The starting design is a 73-residue minibinder, two helices joined by a loop, set against YceD, the large ribosomal RNA subunit accumulation protein of Acidithiobacillus.

Target sequence: MFSAKASNLPLARVSVQGDRLSGAVDLSVWMRLSEALVSVRAVNVSIDLIRRGQVVTADGGIEVIGEIPCARCLGAMPLQLTVPVHTGLAELESAVAALDPELEAVLAERGAVALQNWLEDEVLLALPMIPRCAEWVSGVCAVSGLEPLQCVG

Starting binder: NLKRFLEIVEYNIKNIFRYKKILDYVLERAKGFGGYMSEAEKKRLEEYEKEFEKRVKEFEKELVKNLKKLEKQ

The predicted pose of the binder on its target:
């Protein structure tokens, strides 16, 4: 029903019976994510939306596919991340808290939520902070077979 | 070799600062959308900040370890 390429989500247009926010985002505008990764191949959104009075509840996830630099060797390593999204969208935080105090609030301006601000933030907060190759348990880079100082990609 | 070590250190320092900037940007944006964050969002961002500090300490330990390896070369 709603495209992930849109710039805004108007809350009044979300059905009480349910809608979906889905699809690939416009990677050309997700600059903060592009700066954090070596490459971004896809960001795919799949979120169920239900309007509950003055709140739209969002429940689903974001799949991120790309490459992130290894903190030990700088080599590009594959990233496939699923970011859970469980959010109350409203013009007032108190409306979200009244519905469900466990639910995080994202505030709308003039009845709409800016999708990039909301969803890019969710992805950025979910990225590994000091990413390392999966096989560094032995002190050797699984991608290159080299010790950290020798493994520069 | 020393050049490669310095490149890795420089990148990790820049990467650490980039994550700090992400946190700061998220906090500023949240405040701009009505002036407040939910208690749940505050808790998540506090946990994120604690994890960031933990990961900086891990980098510092790895830095010392790699400096010792360079001294033996």
């Amino acid at each position: 029903m709603f495209s992930a390429k849109a710039s805004n989500l108007p809350l009044a247009r979300v059905s009480v019976q349910g809608d979906r926010l889905s699809g690939a985002v416009d990677l050309s505008v997700w600059m903060r994510l592009s700066e954090a990764l070596v490459s971004v191949r896809a960001v795919n959104v799949s979120i169920d939306l239900i309007r509950r009075g003055q709140v739209v509840t969002a429940d689903g996830g974001i799949e991120v596919i790309g490459e992130i630099p290894c903190a030990r060797c700088l080599g590009a390593m594959p990233l496939q991340l699923t970011v859970p999204v469980h959010t109350g969208l409203a013009e007032l935080e108190s409306a979200v808290a009244a519905l469900d105090p466990e639910l995080e609030a994202v505030l709308a301006e003039r009845g709409a939520v800016a999708l990039q601000n909301w969803l890019e933030d969710e992805v950025l907060l979910a990225l590994p902070m000091i990413p390392r190759c999966a096989e560094w348990v032995s002190g050797v880079c699984a991608v290159s077979g080299l010790e950290p100082l020798q493994c520069v990609g | 070799n020393l050049k490669r070590f310095l490149e890795i250190v420089e990148y990790n320092i820049k990467n650490i600062f980039r994550y700090k900037k992400i946190l700061d940007y998220v906090l500023e944006r949240a405040k701009g959308f009505g002036g407040y964050m939910s208690e749940a969002e505050k808790k998540r961002l506090e946990e994120y900040e604690k994890e960031f500090e933990k990961r900086v300490k891990e980098f510092e330990k790895e830095l010392v370890k790699n400096l010792k390896k360079l001294e033996k070369q």

The binder's first helix runs from the target's Ala71 and Leu74, past Leu124 and Leu125, to Leu107. The second crosses the target's Glu104, Met129 and Arg72. Nothing here was tested at the bench: all structures and binding effects are a model's predictions.

## Candidate 1: position 41

Is the E41D variant a better binder than the starting design? The prediction is about equal, so the start remains the current lead. On the second helix, Asp41 touches the target's Glu104, as glutamate did. It gains a hydrogen bond to the target's Ala105 backbone but sits near the like charges of Glu93 and Glu104, which may cancel the benefit.

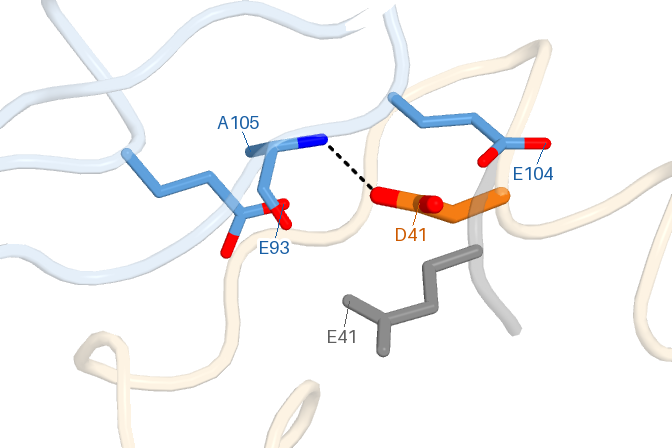
E41D near target Glu93, Glu104 and Ala105, with the old side chain gray, the new one orange and target residues blue. Throughout, dashed lines are the polar contacts of just the one model drawn; the text follows the consensus of the predictions, so the two can differ.

## Candidate 2: position 33

What is the expected outcome of F33A? Probably unchanged binding, and the edit is dropped. Late in the first helix, the ring's contact with target Leu107 gives way to alanine against Val96. The binder's loop region picks up target Val96 and Pro101, perhaps compensating.

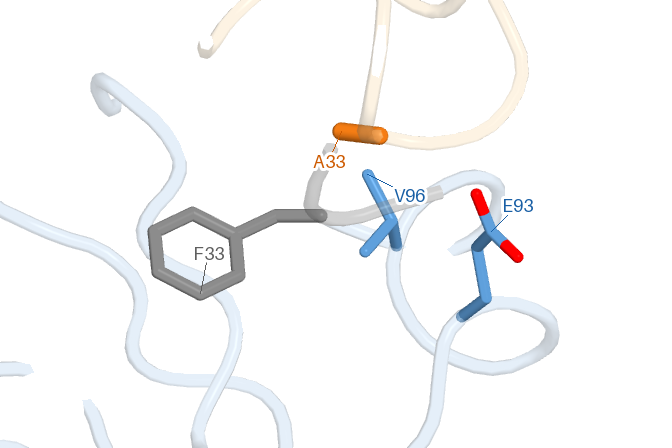
F33A near target Glu93 and Val96, with the old binder laid onto the new pose.

## Candidate 3: position 22

Does I22T strengthen or weaken the complex? It is predicted to strengthen it, and becomes the current lead. Midway along the first helix, isoleucine met target Leu124, while threonine also reaches Asp121 and Leu125. A smaller side chain with both a methyl and a hydroxyl may suit this border between greasy and charged surface.

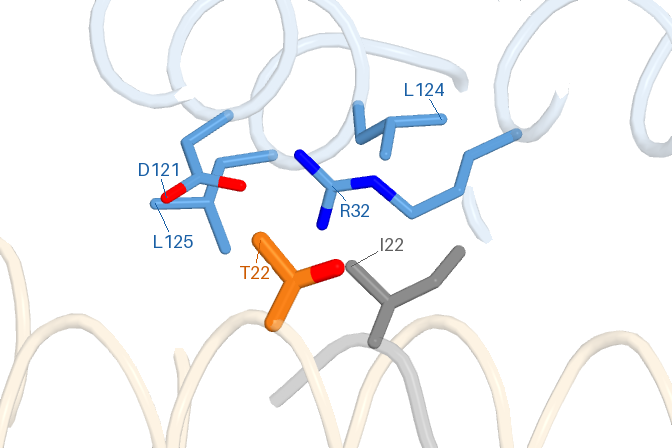
I22T with target Arg32, Asp121, Leu124 and Leu125.

## Candidate 4: positions 1, 12 and 22

Is N1T+N12A+T22Y a weaker or stronger partner? Far weaker, the model suggests, and it cannot place the binder reliably. Ala12 cannot make asparagine's hydrogen bond to the target's Ala71 backbone, and tyrosine may crowd Thr22's site. The binder's tip, previously against target Val152 and Gly153, changes too, so blame cannot be assigned.

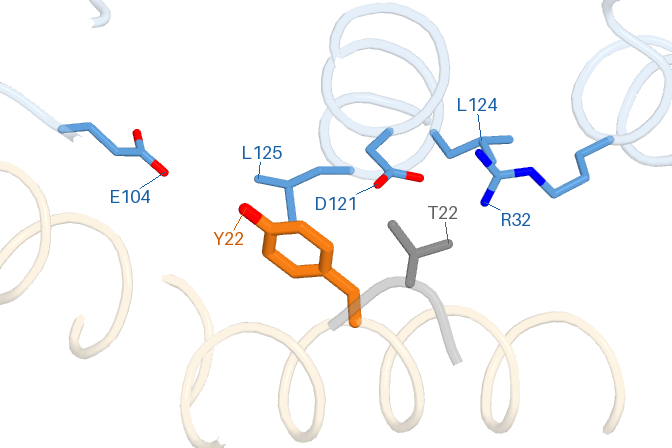
T22Y with target Asp121, Leu124 and Leu125.

## Candidate 5: position 29

Does R29H bind better than the current lead? No, it is predicted to bind worse. On the first helix, Arg29 formed a salt bridge with target Asp121, whereas the shorter, mostly neutral histidine only grazes Leu107. Losing hold of that aspartate is the likely cost.

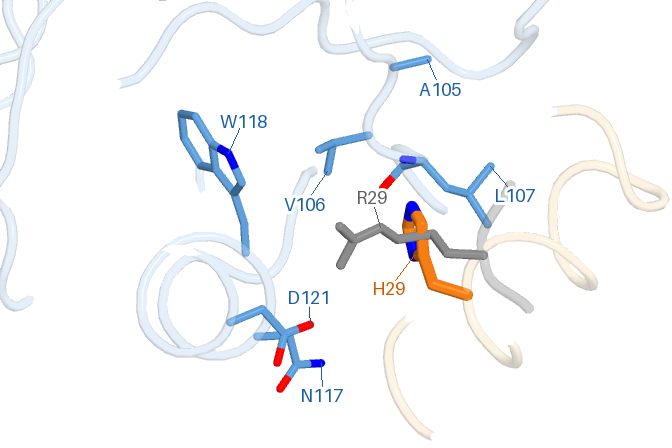
R29H near target Leu107, Asn117 and Asp121.

## Candidate 6: position 23

What should we expect from L23Q? Probably diminished binding. The first helix's Leu23 rested against target Leu125, and glutamine finds no lasting partner. A polar amide seems a poor replacement in a leucine-to-leucine contact.

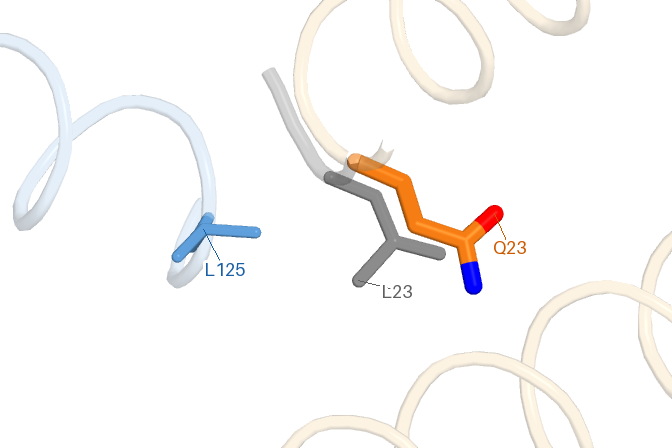
L23Q beside target Leu125.

## Candidate 7: positions 29, 33 and 36

Does R29Q+F33E+Y36K strengthen or weaken the complex? It weakens it greatly in the prediction, leaving no dependable binding position. The edits remove the salt bridge to target Asp121, put a charge where a ring met Leu107, and replace a loop tyrosine that brushed Glu93. Their individual costs cannot be separated.

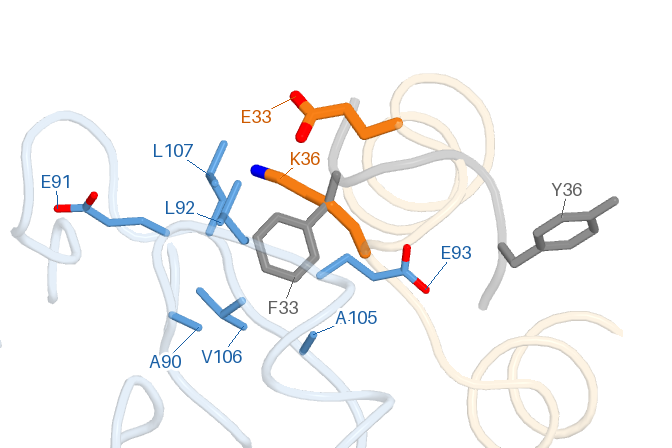
F33E and Y36K near target Glu93 and Leu107, with the variant laid onto the earlier design's pose.

## Candidate 8: positions 12, 19 and 62

Is N12D+Y19F+E62D a weaker or stronger partner? Weaker, according to the model. Asp12 loses the hydrogen bond to the target's Ala71 backbone, plausibly because aspartate lacks asparagine's donor group. Phe19 keeps target Met129 but leaves Leu125, and Asp62 gives up faint contacts with Arg72 and Pro148. Any of these could contribute.

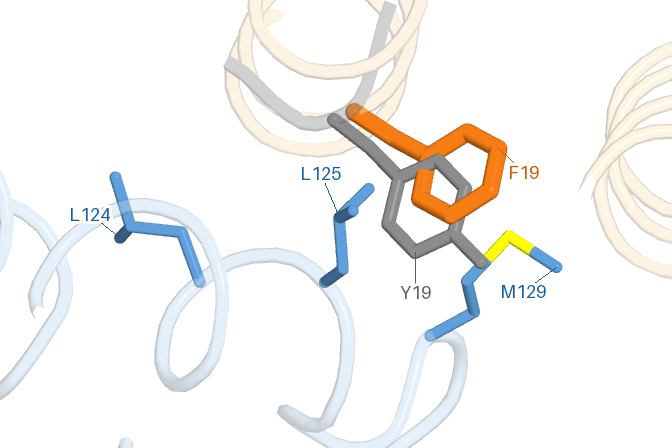
Y19F with target Leu124, Leu125 and Met129.

## Candidate 9: position 16

Is I16L a better binder than the current lead? Yes, by prediction, and it takes over. Ile16, on the first helix, had no regular target partner, and leucine just brushes Met129. That hardly explains the gain, though leucine's greater preference for helices may help.

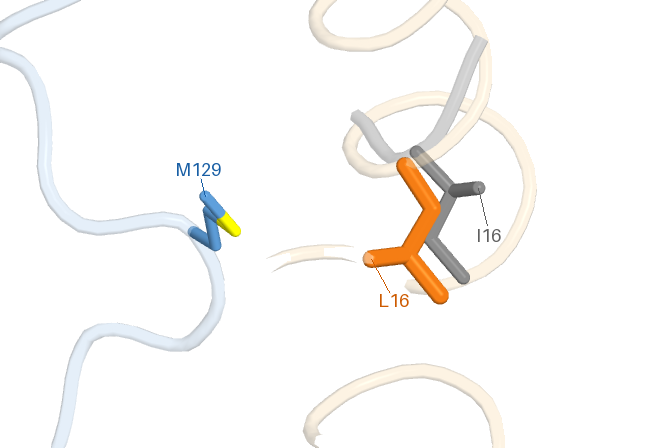
I16L beside target Met129.

## Candidate 10: positions 1, 5 and 18

What is the expected outcome of N1K+F5Y+R18I? Probably diminished binding. Lys1 and Tyr5 lose their predecessors' contacts with target Val152 and Leu149, respectively. Ile18 lies against target Glu35 and Ala36 but cannot reproduce arginine's hydrogen bond to the Leu124 backbone. The cost may be shared.

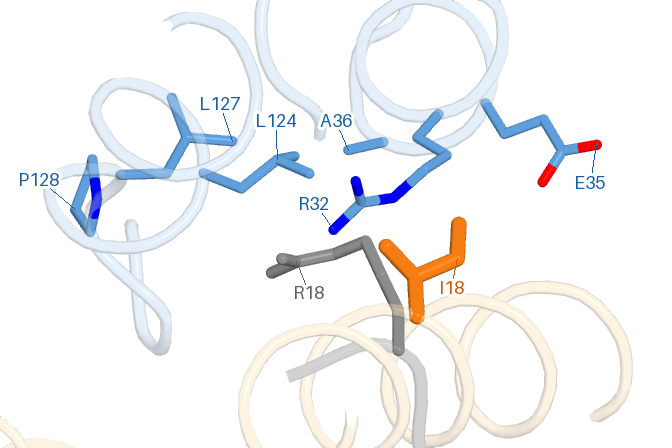
R18I near target Glu35, Ala36 and Leu124.

## Candidate 11: positions 19, 41 and 55

Does Y19S+E41R+R55K strengthen or weaken the complex? The model says it strengthens it, and all three edits join the current lead. Arg41 turns an acid facing acids into salt bridges with target Glu104 and Glu122. Ser19 keeps target Met129 but releases Leu125, and Lys55 retains arginine's contacts with Met129 and Ile130. The charge reversal is an appealing explanation, but it is never tested alone, and the whole binder shifts.

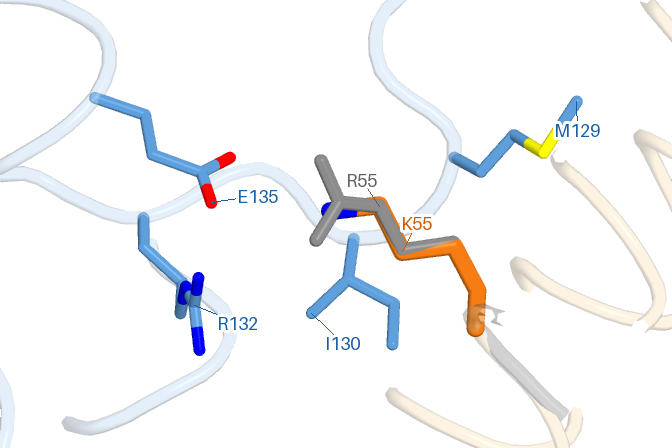
R55K with target Met129 and Ile130.

## Candidate 12: position 11

Is Y11I a weaker or stronger partner? Neither, the prediction suggests, so tyrosine stays. Early in the first helix, isoleucine keeps target Ala71 and Leu74 but loses Pro69, including its backbone hydrogen bond, and Pro131. The remaining nonpolar contact may be enough.

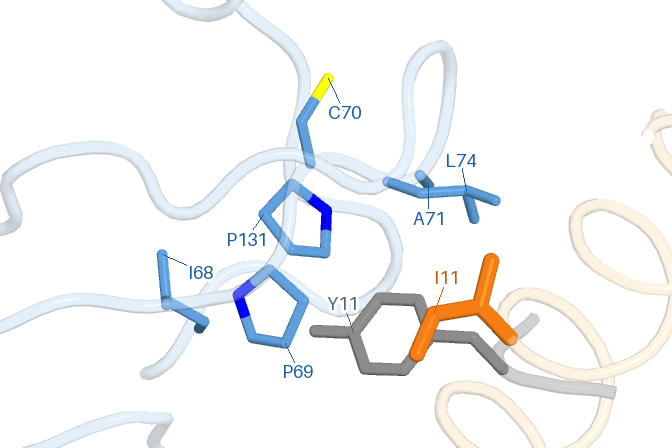
Y11I with target Pro69, Ala71, Leu74 and Pro131.

## Candidate 13: position 48

Does Y48E bind better than the current lead? No, its predicted binding is far worse. From the second helix, Tyr48 covered target Leu125 and Met129, which glutamate scarcely reaches. The binder's Leu45 also loses Leu125. Replacing a broad ring with a charge probably leaves this greasy patch poorly covered.

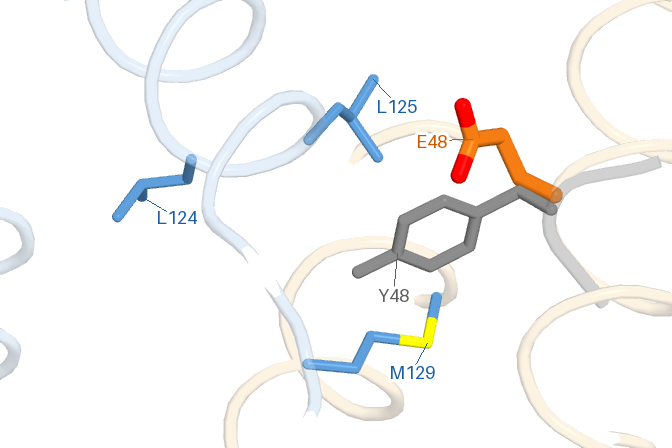
Y48E with target Leu124, Leu125 and Met129.

## Candidate 14: positions 16, 36 and 62

What should we expect from L16R+Y36L+E62L? Probably much diminished binding. Leu16 leans on target Ile130 in the current lead, and arginine abandons it. Leu36 only skims target Glu93, and Leu62 forfeits the salt bridge to Arg72. That bridge also vanished with Y11I at no apparent cost, so its loss alone seems insufficient.

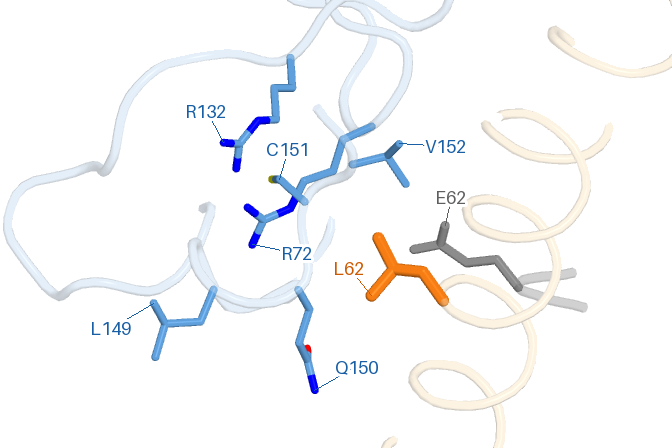
E62L near target Arg72 and Val152.

## Candidate 15: positions 9, 29 and 33

Does V9T+R29H+F33A strengthen or weaken the complex? It is predicted to do neither, and is not kept. Position 9 stays clear of the target, and Ala33 retains target Leu107 while losing Ala108. Unlike in candidate 5, His29 hydrogen-bonds to target Asp121 and touches Asn117, which may stand in for arginine's salt bridge.

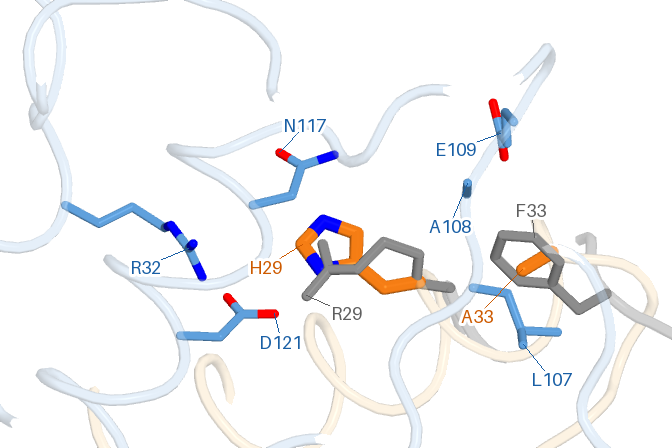
R29H and F33A near target Leu107, Ala108, Asn117 and Asp121.

## Candidate 16: position 19

Is S19I a weaker or stronger partner? Neither, by the model's estimate, so serine stays. Both side chains touch target Met129, and the extra nonpolar bulk brings no evident advantage.

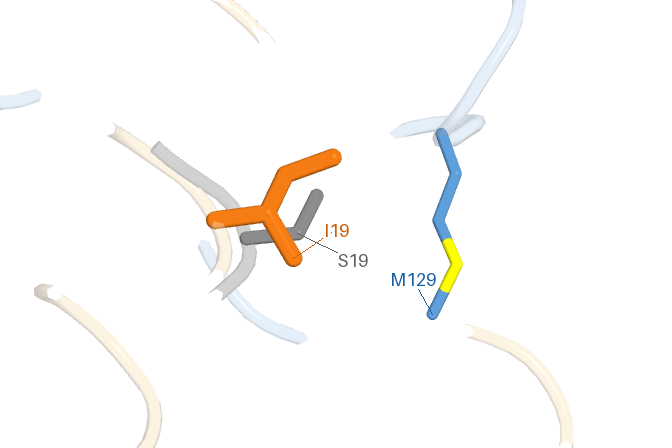
S19I beside target Met129.

## Candidate 17: position 16

Is L16I a better binder than the current lead? No, it is predicted to bind worse. Isoleucine loses leucine's contact with target Ile130, and the binder's Ser19 slips off Met129. As candidate 9 suggested, shape seems to matter here, since these side chains are the same size and differ in where they branch.

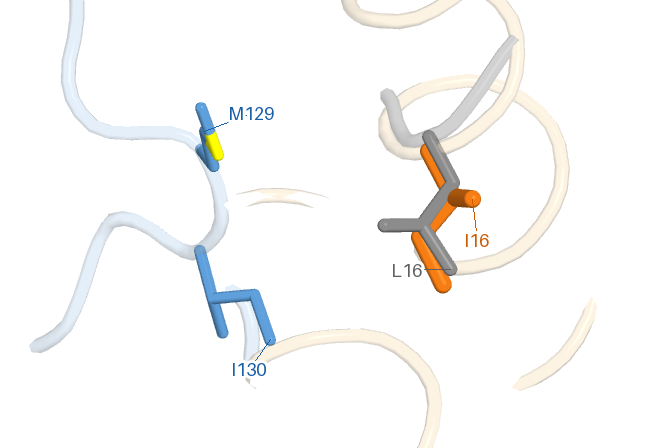
L16I with target Met129 and Ile130.

## What this target wants

The best design overall is candidate 11, carrying I16L+Y19S+I22T+E41R+R55K. It is predicted to bind far better than the start, with a confidently modelled interface.

Final binder: NLKRFLEIVEYNIKNLFRSKKTLDYVLERAKGFGGYMSEARKKRLEEYEKEFEKKVKEFEKELVKNLKKLEKQ

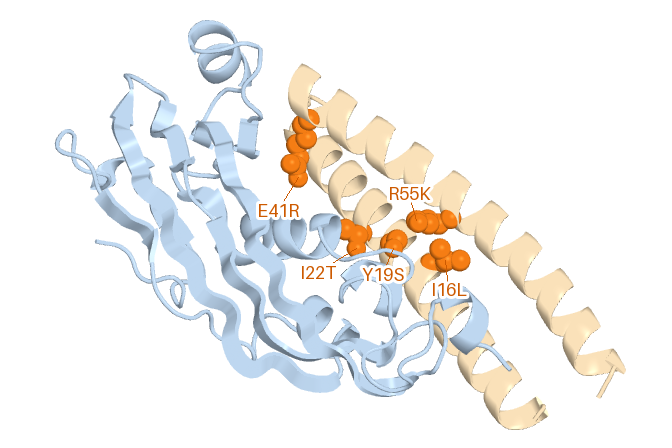
The final complex, with the target pale blue, the binder pale orange and side chains that differ from the start as orange spheres.

The predictions favor nonpolar cover for the target's Leu124, Leu125, Met129 and Ile130. On the binder, that means the ring of Tyr48, leucine rather than isoleucine at 16, leucine at 23 and a compact threonine at 22.

Around this core, they favor partners for the target's acids: the binder's Arg29 for Asp121, and Arg41 and Arg44 for Glu104 and Glu122. The binder's Asn12 and Arg18 donate hydrogen bonds to the target backbone and look worth keeping, although they, like Arg41, were only tested alongside other edits.

Binder positions 11, 19 and 33 appear more forgiving, accepting isoleucine, isoleucine and alanine respectively. The predictions argue against an acid at 48, a polar amide at 23, and edits that leave the target's Asp121 without a partner at 29.